Mutating an antibody Fv against a Rosistilla protein

The starting design was an antibody Fv modelled against the nickel uptake substrate-specific transmembrane region from Rosistilla, possibly a single domain of that protein.

Target sequence: MRNLITTLRLALCSLPLLVGCGQQQFPGEQPVFPIEGVVTVDGKPVENIQIALHPAGDLNAEKPFYPQGFTDAEGNVKVSTYADGDGAPAGDYRVTFVLKEYNLLSRSFTGPNRLSAQYADSAKTPITLSVGPDQSNDLGKLDFESN

Starting design: VH: QVQLPESGPRLVKPSETLSLTCSVSGESISNDKVAWTWIRQHPGKGLEWIGNIISTGTTVYSPSLKTRLTISIDTSKNQFYLRLNSATAADTAVYYCARTALHRLPGSPPITLIDVWGQGTTVTVSS VL: DIVMTQSPLSLPVTPGEPASISCRSSQSLLDKYGLNKLDWYLQKPGQSPQLLIYLASKRYSGVPDRFSGSGSGTYFTLKISRVEAEDVGVYYCMQQVTQFDTFGQGTKVEIK

The two are predicted to dock like this:
């Protein structure tokens, strides 16, 4: 979801004839669909879990953008591809999760990953999502154990 | 409301140490979502970031100043400090302390913003 | 070091007319999460700098909507749709994609 300044555009995006939920479509962009989910660690919501959607057929690709997001203070997932909260293109994904502390001096996530390493590896993560139109694209409730 | 007054000598002789204090009011300097910042403004050259410090004493310095620069913090006085050794005329500037604060947009990684600035203090390096 | 280059360096304006300032960076300001770490500041005469725009296009709290930012990667623009007398001062772009903040040289906006 974009900030309040773009509220009118978001409402028009939700109309049934609009493709995706982004502010606008640029040449080369694919339609996108919202992603939902709630993540907890040791039974508690945790902010700043990094979530990335890796196309199942291309596990080694380097791209400037993935469908990706972060959890909020309530553990809610928001995934963005082209615009804030617009979701991801249709397809099958392997879903990775990383929880590191944010270092405000280096402006990066540093320190040890608080989640099992398997969830950080797109080839090993057990978590998948099939994204499509006209359906709920929902990771559900996911509870992780901290390291 | 947060205020960041700068203080210290306004005239420094060449080769001596430039020393400034930033007194933080309206907020604890120990806030773990904030880095405390020094920035200077040269006549005719604009703004130059000097460095950041967090309440644990960890710093990041501008690479151009690092060899002469010390930024330190005293959480019991709610103050942080700038020391710049071996001053030259090129160090003549308005010096600002500032707050670089963590800001979060829902579903985005955190960002940092320089959202509060002191009023600035002019330091002249001259014989 | 990321070098930030503003154009123009001096911008005389007529009140009520649009104004545009560009900022180029020597490296991309787009981080690995898709955020453009480019901020704009205004320093009015006799005042400290104040934040106007962050993440290339987002207005900071209390900033009038006549200010807008755009751009991505290495080229960014600040626009004022209708310049007012209170908009005079020096405008700076600044990057925070690395831990070493760097500013552009500034654009002095003044009434002609």
């Amino acid at each position: 979801m974009r900030n309040l300044i773009t509220t009118l555009r978001l409402a028009l995006c939700s109309l049934p004839l609009l493709v995706g939920c982004g502010q606008q479509q640029f040449p080369g962009e694919q339609p996108v669909f919202p992603i939902e989910g709630v993540v907890t660690v040791d039974g508690k919501p945790v902010e700043n879990i990094q979530i990335a959607l890796h196309p199942a057929g291309d596990l080694n690709a380097e791209k400037p953008f993935y469908p990706q997001g972060f959890t909020d203070a309530e553990g809610n997932v928001k995934v963005s591809t082209y615009a804030d909260g617009d979701g991801a293109p249709a397809g099958d994904y392997r879903v990775t999760f990383v929880l590191k502390e944010y270092n405000l001096l280096s402006r990066s996530f540093t320190g040890p990953n608080r989640l099992s390493a398997q969830y950080a590896d797109s080839a090993k993560t057990p978590i998948t999502l099939s994204v499509g139109p006209d359906q709920s694209n929902d990771l559900g409730k996911l509870d992780f154990e901290s390291n | 409301q947060v205020q960041l007054p700068e203080s210290g000598p306004r005239l420094v002789k060449p080769s001596e140490t430039l020393s400034l204090t930033c007194s933080v009011s309206g907020e604890s300097i120990s806030n773990d979502k904030v880095a405390w910042t020094w920035i200077r403004q040269h006549p005719g050259k604009g703004l130059e970031w000097i460095g950041n410090i967090i309440s644990t004493g960890t710093t990041v310095y501008s690479p151009s100043l690092k060899t002469r620069l010390t930024i330190s913090i005293d959480t019991s006085k709610n103050q942080f400090y700038l020391r710049l050794n071996s001053a030259t005329a090129a160090d003549t500037a308005v010096y600002y302390c500032a707050r670089t604060a963590l800001h979060r947009l829902p579903g985005s990684p955190p960002i940092t913003l320089i959202d509060v600035w002191g009023q600035g203090t002019t330091v002249t390096v001259s014989s | 070091d990321i070098v930030m280059t503003q154009s123009p360096l001096s911008l005389p304006v007529t009140p009520g007319e649009p104004a545009s300032i560009s900022c180029r960076s020597s490296q991309s300001l787009l981080d690995k999460y898709g955020l453009n770490k480019l901020d704009w500041y205004l320093q009015k005469p006799g005042q400290s700098p104040q934040l106007l725009i962050y993440l290339a296009s987002k207005r900071y709290s209390g900033v009038p909507d006549r200010f807008s930012g755009s751009g991505s990667g290495t080229y960014f623009t600040l626009k004022i749709s209708r310049v007012e007398a209170e908009d005079v001062g020096v405008y700076y772009c600044m990057q925070q994609v690395t831990q070493f903040d760097t500013f552009g040289q500034g654009t002095k906006v003044e009434i002609k």

The heavy-chain CDR3 loop lay across target Glu47, Asn48, Phe70, Tyr102 and Phe109, while heavy-chain CDR2 covered target Leu105. Light-chain CDR1 also met target Phe70 and Phe109, and light-chain CDR3 held target Arg107. Numbering is sequential along each chain. All structures and outcomes here were computed rather than measured.

Trial 1 combined heavy-chain Ala35Pro, where alanine grazed target Leu104 and Leu105, with light-chain Leu30Lys, at a position without steady contact. The pair was predicted to be neutral and was dropped. Proline packed against both leucines to no evident advantage, and lysine found no partner.

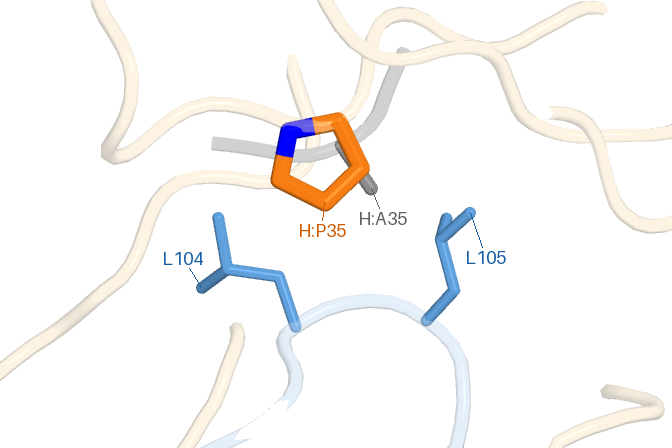
Heavy-chain Ala35Pro beside target Leu104 and Leu105, with the old side chain gray, the new one orange and target residues blue. Throughout, dashed lines are the polar contacts of just the one model drawn; the discussion ignores those that don't recur across predictions.

Trial 2 made light-chain Lys58His and Gln99Glu. The lysine had no lasting contact, and the glutamine brushed target Leu105, Ser106 and Arg107. Predicted binding was essentially unchanged, so the starting design stood. Neither replacement engaged the target more closely, which may explain the indifference to charge.

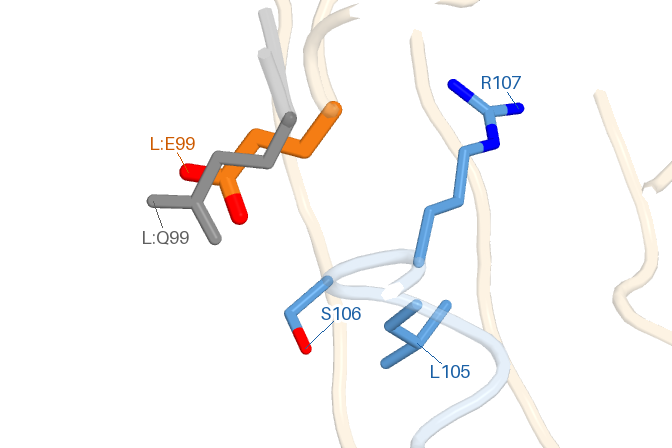
Light-chain Gln99Glu with target Leu105, Ser106 and Arg107.

Trial 3 introduced heavy-chain Ser108Leu and Pro110His with light-chain Lys32Ile. Serine had only skimmed the target, proline lay against target Asn48, Tyr102 and Phe109, and the lysine backbone hydrogen-bonded to target Gln68. The set was predicted to impair binding. Leucine's backbone bonded to target Asn48, and histidine to Glu47 and Asn48, but histidine missed Phe109 and the Gln68 bond vanished. The new polar contacts apparently did not repay those losses.

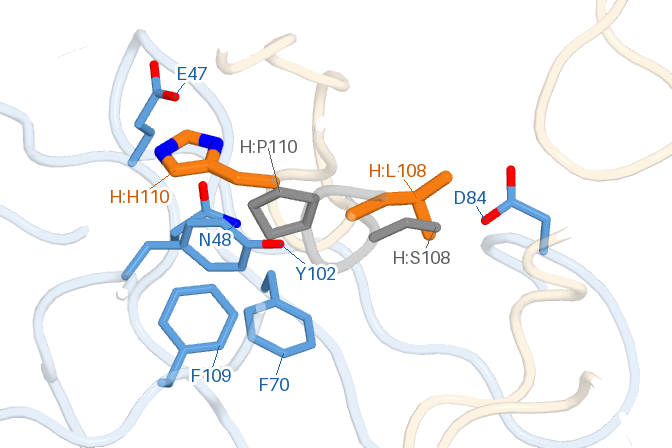
Heavy-chain Pro110His and Ser108Leu with target Glu47, Asn48, Tyr102 and Phe109.

Trial 4 joined heavy-chain Val34Ile and Thr112Phe to light-chain Phe100Leu. Threonine had hydrogen-bonded to target Arg107, which the light-chain phenylalanine grazed, and valine lay near target Leu104. The variant underperformed in silico. The new ring packed against target Tyr102, Leu104 and Arg107, but the hydrogen bond went, as did light-chain Gln96's packing on that arginine and a bond to target Lys78. The arginine may prefer a small polar neighbor here.

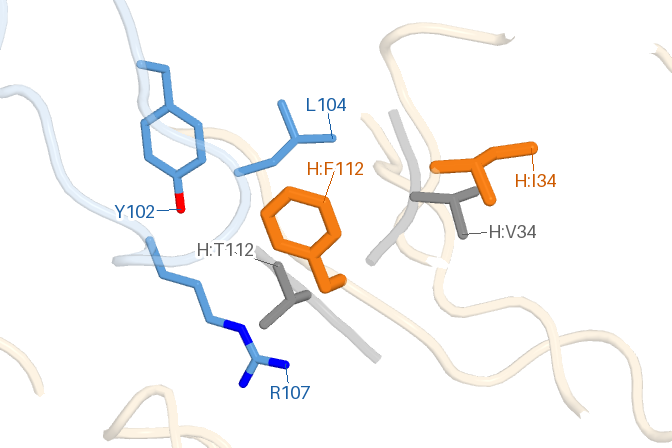
Heavy-chain Thr112Phe and Val34Ile with target Tyr102, Leu104 and Arg107.

Trial 5 paired heavy-chain Ala35Leu and Pro106Ile. Alanine had scarcely reached target Leu104 and Leu105, and the proline backbone bonded to target Lys78. The pair was predicted to improve binding and became the best design so far. Leucine packed against both target leucines, and isoleucine against Lys78. Light-chain Tyr33 gained a backbone bond to target Gln68 and light-chain Lys58 a salt bridge to target Asp84, while heavy-chain Arg104 lost its bridge to target Glu47. Burying more nonpolar surface plausibly helped, though neither mutation was tested alone.

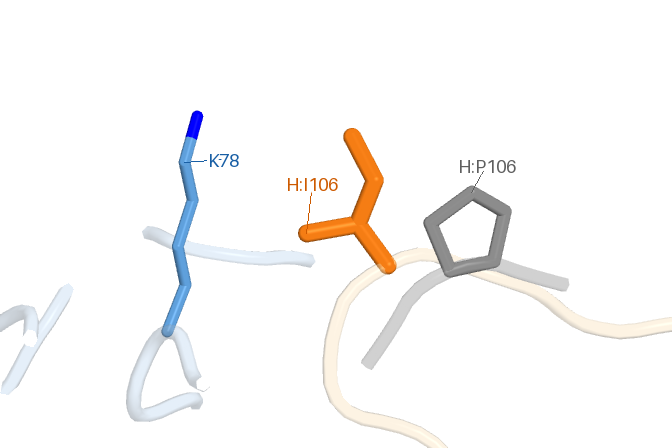
Heavy-chain Pro106Ile with target Lys78.

Trial 6 tested heavy-chain Pro109Leu and light-chain Tyr33Arg, replacing residues that both rested on target Phe70 and Phe109. The combination was predicted to be strongly deleterious. Leucine kept only Phe70, while arginine hardly reached either ring and lost the backbone bond to target Gln68. A flexible, charged side chain was probably a poor substitute for tyrosine on this aromatic patch.

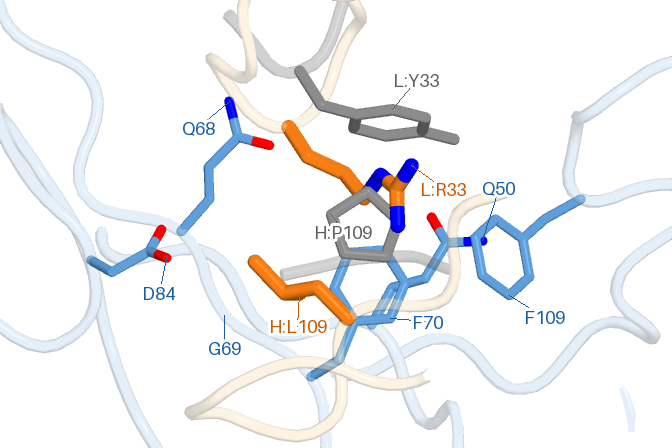
Light-chain Tyr33Arg and heavy-chain Pro109Leu with target Gln68, Phe70 and Phe109.

Trial 7 made heavy-chain Asn52Tyr, Pro109Trp and Pro110Leu. Asparagine had brushed target Leu105 and Arg107, and the prolines together covered target Asn48, Phe70, Tyr102 and Phe109. The variant underperformed badly in silico. Tyrosine bonded to target Arg107, but tryptophan traded target Phe109 for Ser80, leucine missed Asn48, and contacts with target Lys78 and Asp84 disappeared elsewhere. Removing both prolines may have loosened the loop.

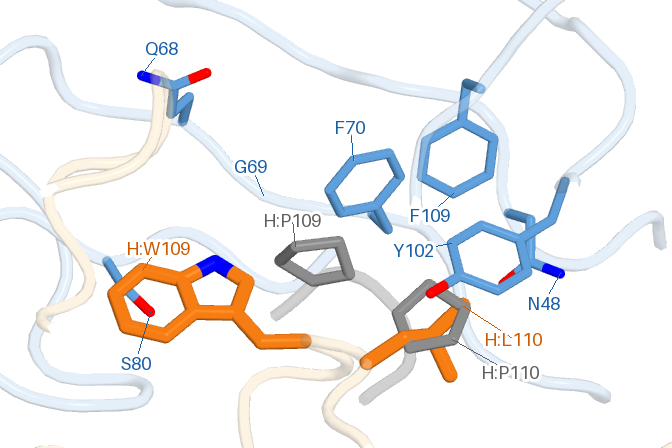
Heavy-chain Pro109Trp and Pro110Leu with target Asn48, Phe70, Ser80, Tyr102 and Phe109.

Trial 8 combined heavy-chain Arg104His and Pro109Lys. Arginine had hydrogen-bonded to target Asn48, and proline sat on target Phe70 and Phe109. These mutations were predicted to impair binding. Histidine bonded to target Glu47 instead, and lysine retained both rings, but light-chain Tyr33 lost its bond to target Gln68. The rearranged hydrogen bonds may have been the cost.

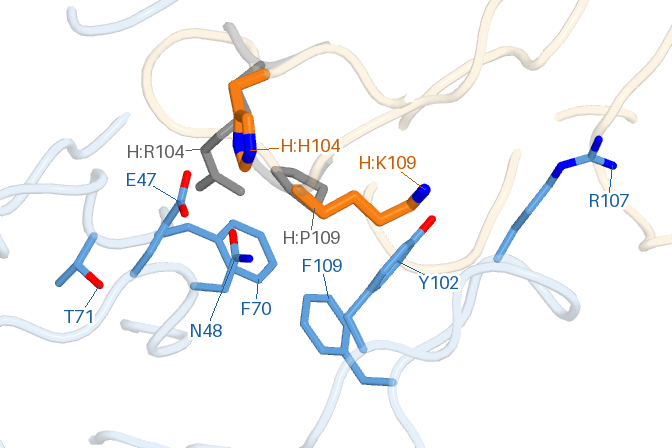
Heavy-chain Arg104His and Pro109Lys with target Glu47, Asn48, Phe70 and Phe109.

Trial 9 coupled heavy-chain Val60Leu with the heavy-chain reversion Ile106Pro. Valine had packed against target Leu105, and isoleucine against target Lys78. The change was predicted to be deleterious. Both contacts faded, and the bond from light-chain Tyr33 to target Gln68 broke. Leucine, although larger than valine, packed less well, suggesting that shape mattered as well as size.

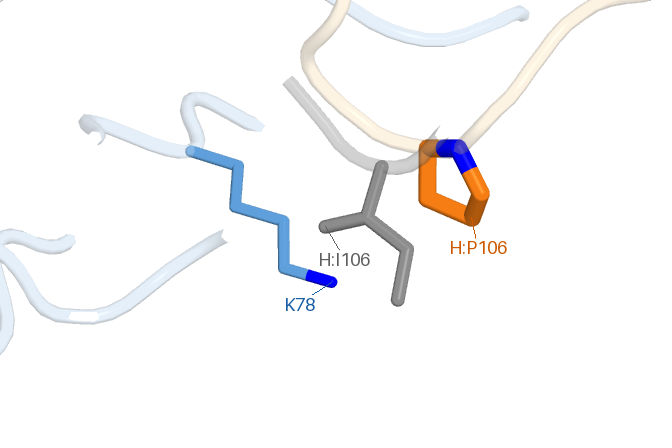
Heavy-chain Ile106Pro with target Lys78.

Trial 10 introduced heavy-chain Lys33Asn and Ser108Thr. In the best design so far, the lysine formed a salt bridge with target Glu47, and the serine grazed target Phe70 and Asp84. This variant underperformed in silico. Threonine added no contact, and asparagine gave up the salt bridge. That loss was the likelier cause, even though heavy-chain Arg104 took over the pairing.

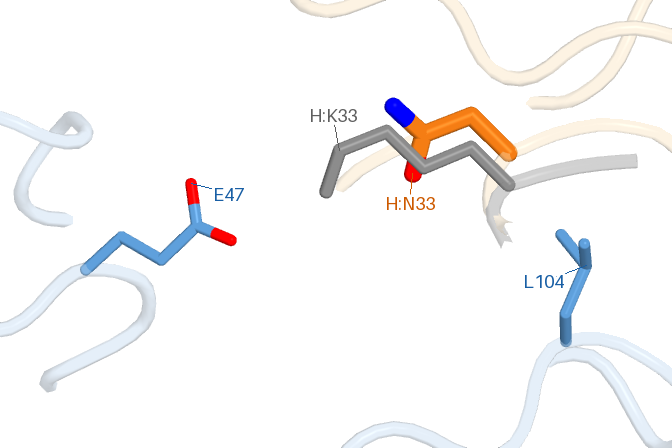
Heavy-chain Lys33Asn with target Glu47 and Leu104.

Trial 11 made heavy-chain Ser108Arg and Pro109Ile with light-chain Lys32Glu. Serine still only grazed the target, proline covered target Phe70 and Phe109, and lysine by now had no steady contact. The set was predicted to be beneficial and was carried forward. The Fv shifted, and arginine lay along target Phe70, Thr71 and Asp72, forming a salt bridge with Glu47 and hydrogen bonds to Asn48 and the Thr71 backbone. Isoleucine packed against target Gln68 and Phe70, while glutamate remained peripheral. The backbone of heavy-chain Gly107 gained bonds to target Ser80 and Asp84, although the Lys78 packing and Asp84 salt bridge were lost. Arginine's reach and charge offered a plausible explanation, but its contribution was not isolated.

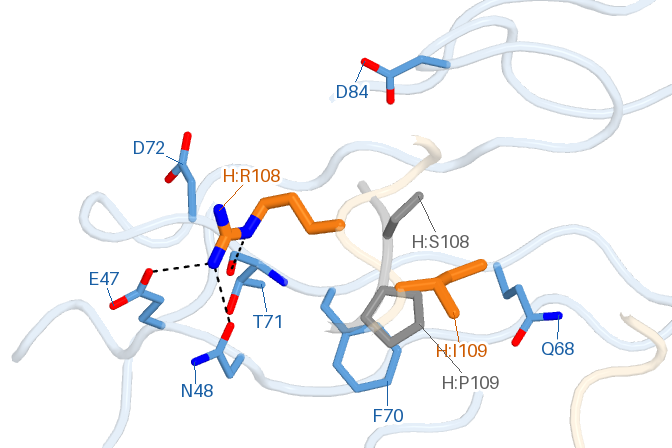
Heavy-chain Ser108Arg and Pro109Ile with target Glu47, Asn48, Gln68, Phe70, Thr71 and Asp72.

Trial 12 tested heavy-chain Leu35Met and Arg108Gln. Leucine had covered target Leu104 and Leu105, and arginine bonded to target Glu47, Asn48 and Thr71. The pair was predicted to impair binding severely. Methionine preserved the leucine's contacts, whereas glutamine still packed against the target but made none of arginine's polar bonds. This pointed to the arginine network as the main loss.

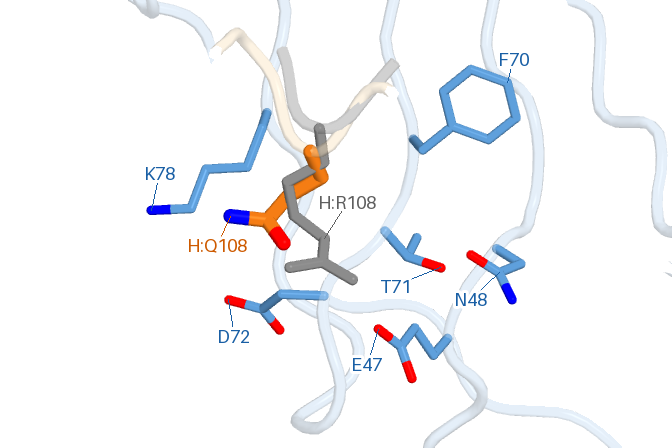
Heavy-chain Arg108Gln with target Glu47, Asn48, Phe70 and Thr71.

Trial 13 combined heavy-chain Leu35Gln, Thr100Gln and Ile109Pro. Leucine had rested on the target's leucine pair, threonine brushed target Arg107, and isoleucine met target Gln68 and Phe70. The variant underperformed the best design so far in silico. The glutamines bonded to the target's Leu104 backbone and Arg107, and proline regained target Phe109. However, the pose moved, costing heavy-chain Arg108 its salt bridge and heavy-chain Gly107 its bonds to target Phe70 and Asp84, which probably outweighed the gains.

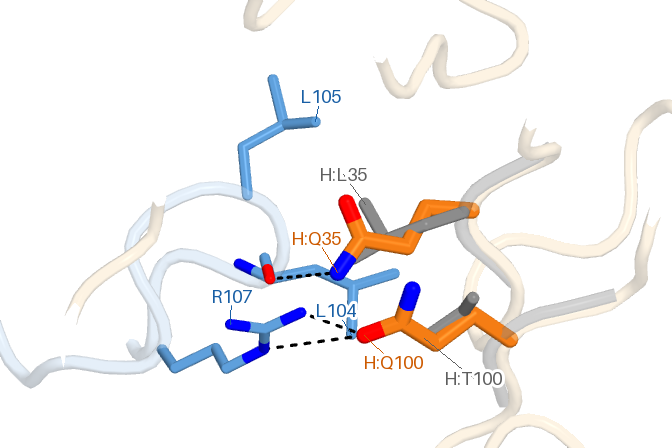
Heavy-chain Leu35Gln and Thr100Gln with target Leu104, Leu105 and Arg107, the old binder superimposed on the new pose.

Trial 14 made heavy-chain Arg108Met and Pro110Glu with light-chain Tyr33Gln. All three original residues touched target Phe70, with arginine also bridging to target Glu47 and the others covering target Phe109. The set was predicted to be strongly deleterious. The variant could not be placed reliably, so no new contacts could explain the result, although losing both charge pairing and ring packing was a plausible cause.

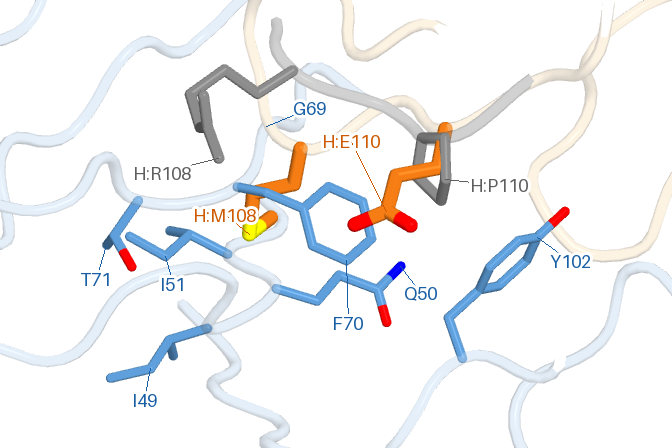
Heavy-chain Arg108Met and Pro110Glu near target Phe70, Thr71 and Tyr102, the variant superimposed on the earlier design's pose.

The best design overall came from trial 11 and carried heavy-chain Ala35Leu, Pro106Ile, Ser108Arg and Pro109Ile with light-chain Lys32Glu. It far outperformed the start in silico, and its interface was predicted with confidence.

Final design: VH: QVQLPESGPRLVKPSETLSLTCSVSGESISNDKVLWTWIRQHPGKGLEWIGNIISTGTTVYSPSLKTRLTISIDTSKNQFYLRLNSATAADTAVYYCARTALHRLIGRIPITLIDVWGQGTTVTVSS VL: DIVMTQSPLSLPVTPGEPASISCRSSQSLLDEYGLNKLDWYLQKPGQSPQLLIYLASKRYSGVPDRFSGSGSGTYFTLKISRVEAEDVGVYYCMQQVTQFDTFGQGTKVEIK

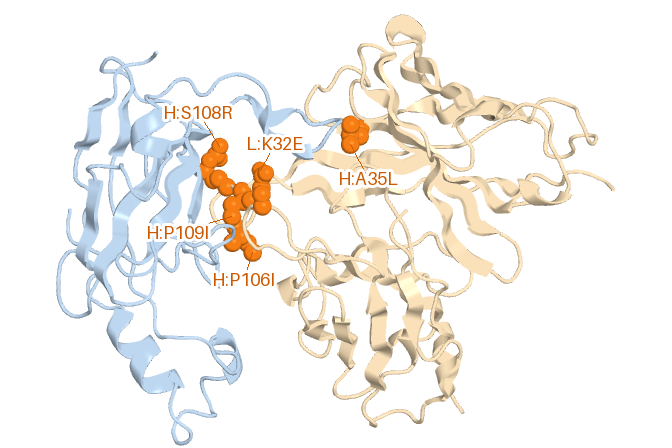
The final complex, with the target pale blue, the binder pale orange and side chains that differ from the start as orange spheres.

Because mutations came in groups, the preferences of single positions remained inferences. The predictions favored an interface centered on heavy-chain CDR3: backbone hydrogen bonds from Gly107, a long, positive Arg108 reaching target Glu47 and Asn48, and nonpolar Ile109 and Pro110. Those last residues and the ring of light-chain Tyr33 together covered target Phe70, Tyr102 and Phe109. The predictions also favored aliphatic heavy-chain Leu35 and Val60 at the target's leucine pair, and polar partners for target Arg107, notably heavy-chain Thr112 and light-chain Asp101. They disfavored sets that put charged side chains in place of the ring-packing residues, added bulky aromatics beside target Arg107, or removed a positive partner of target Glu47.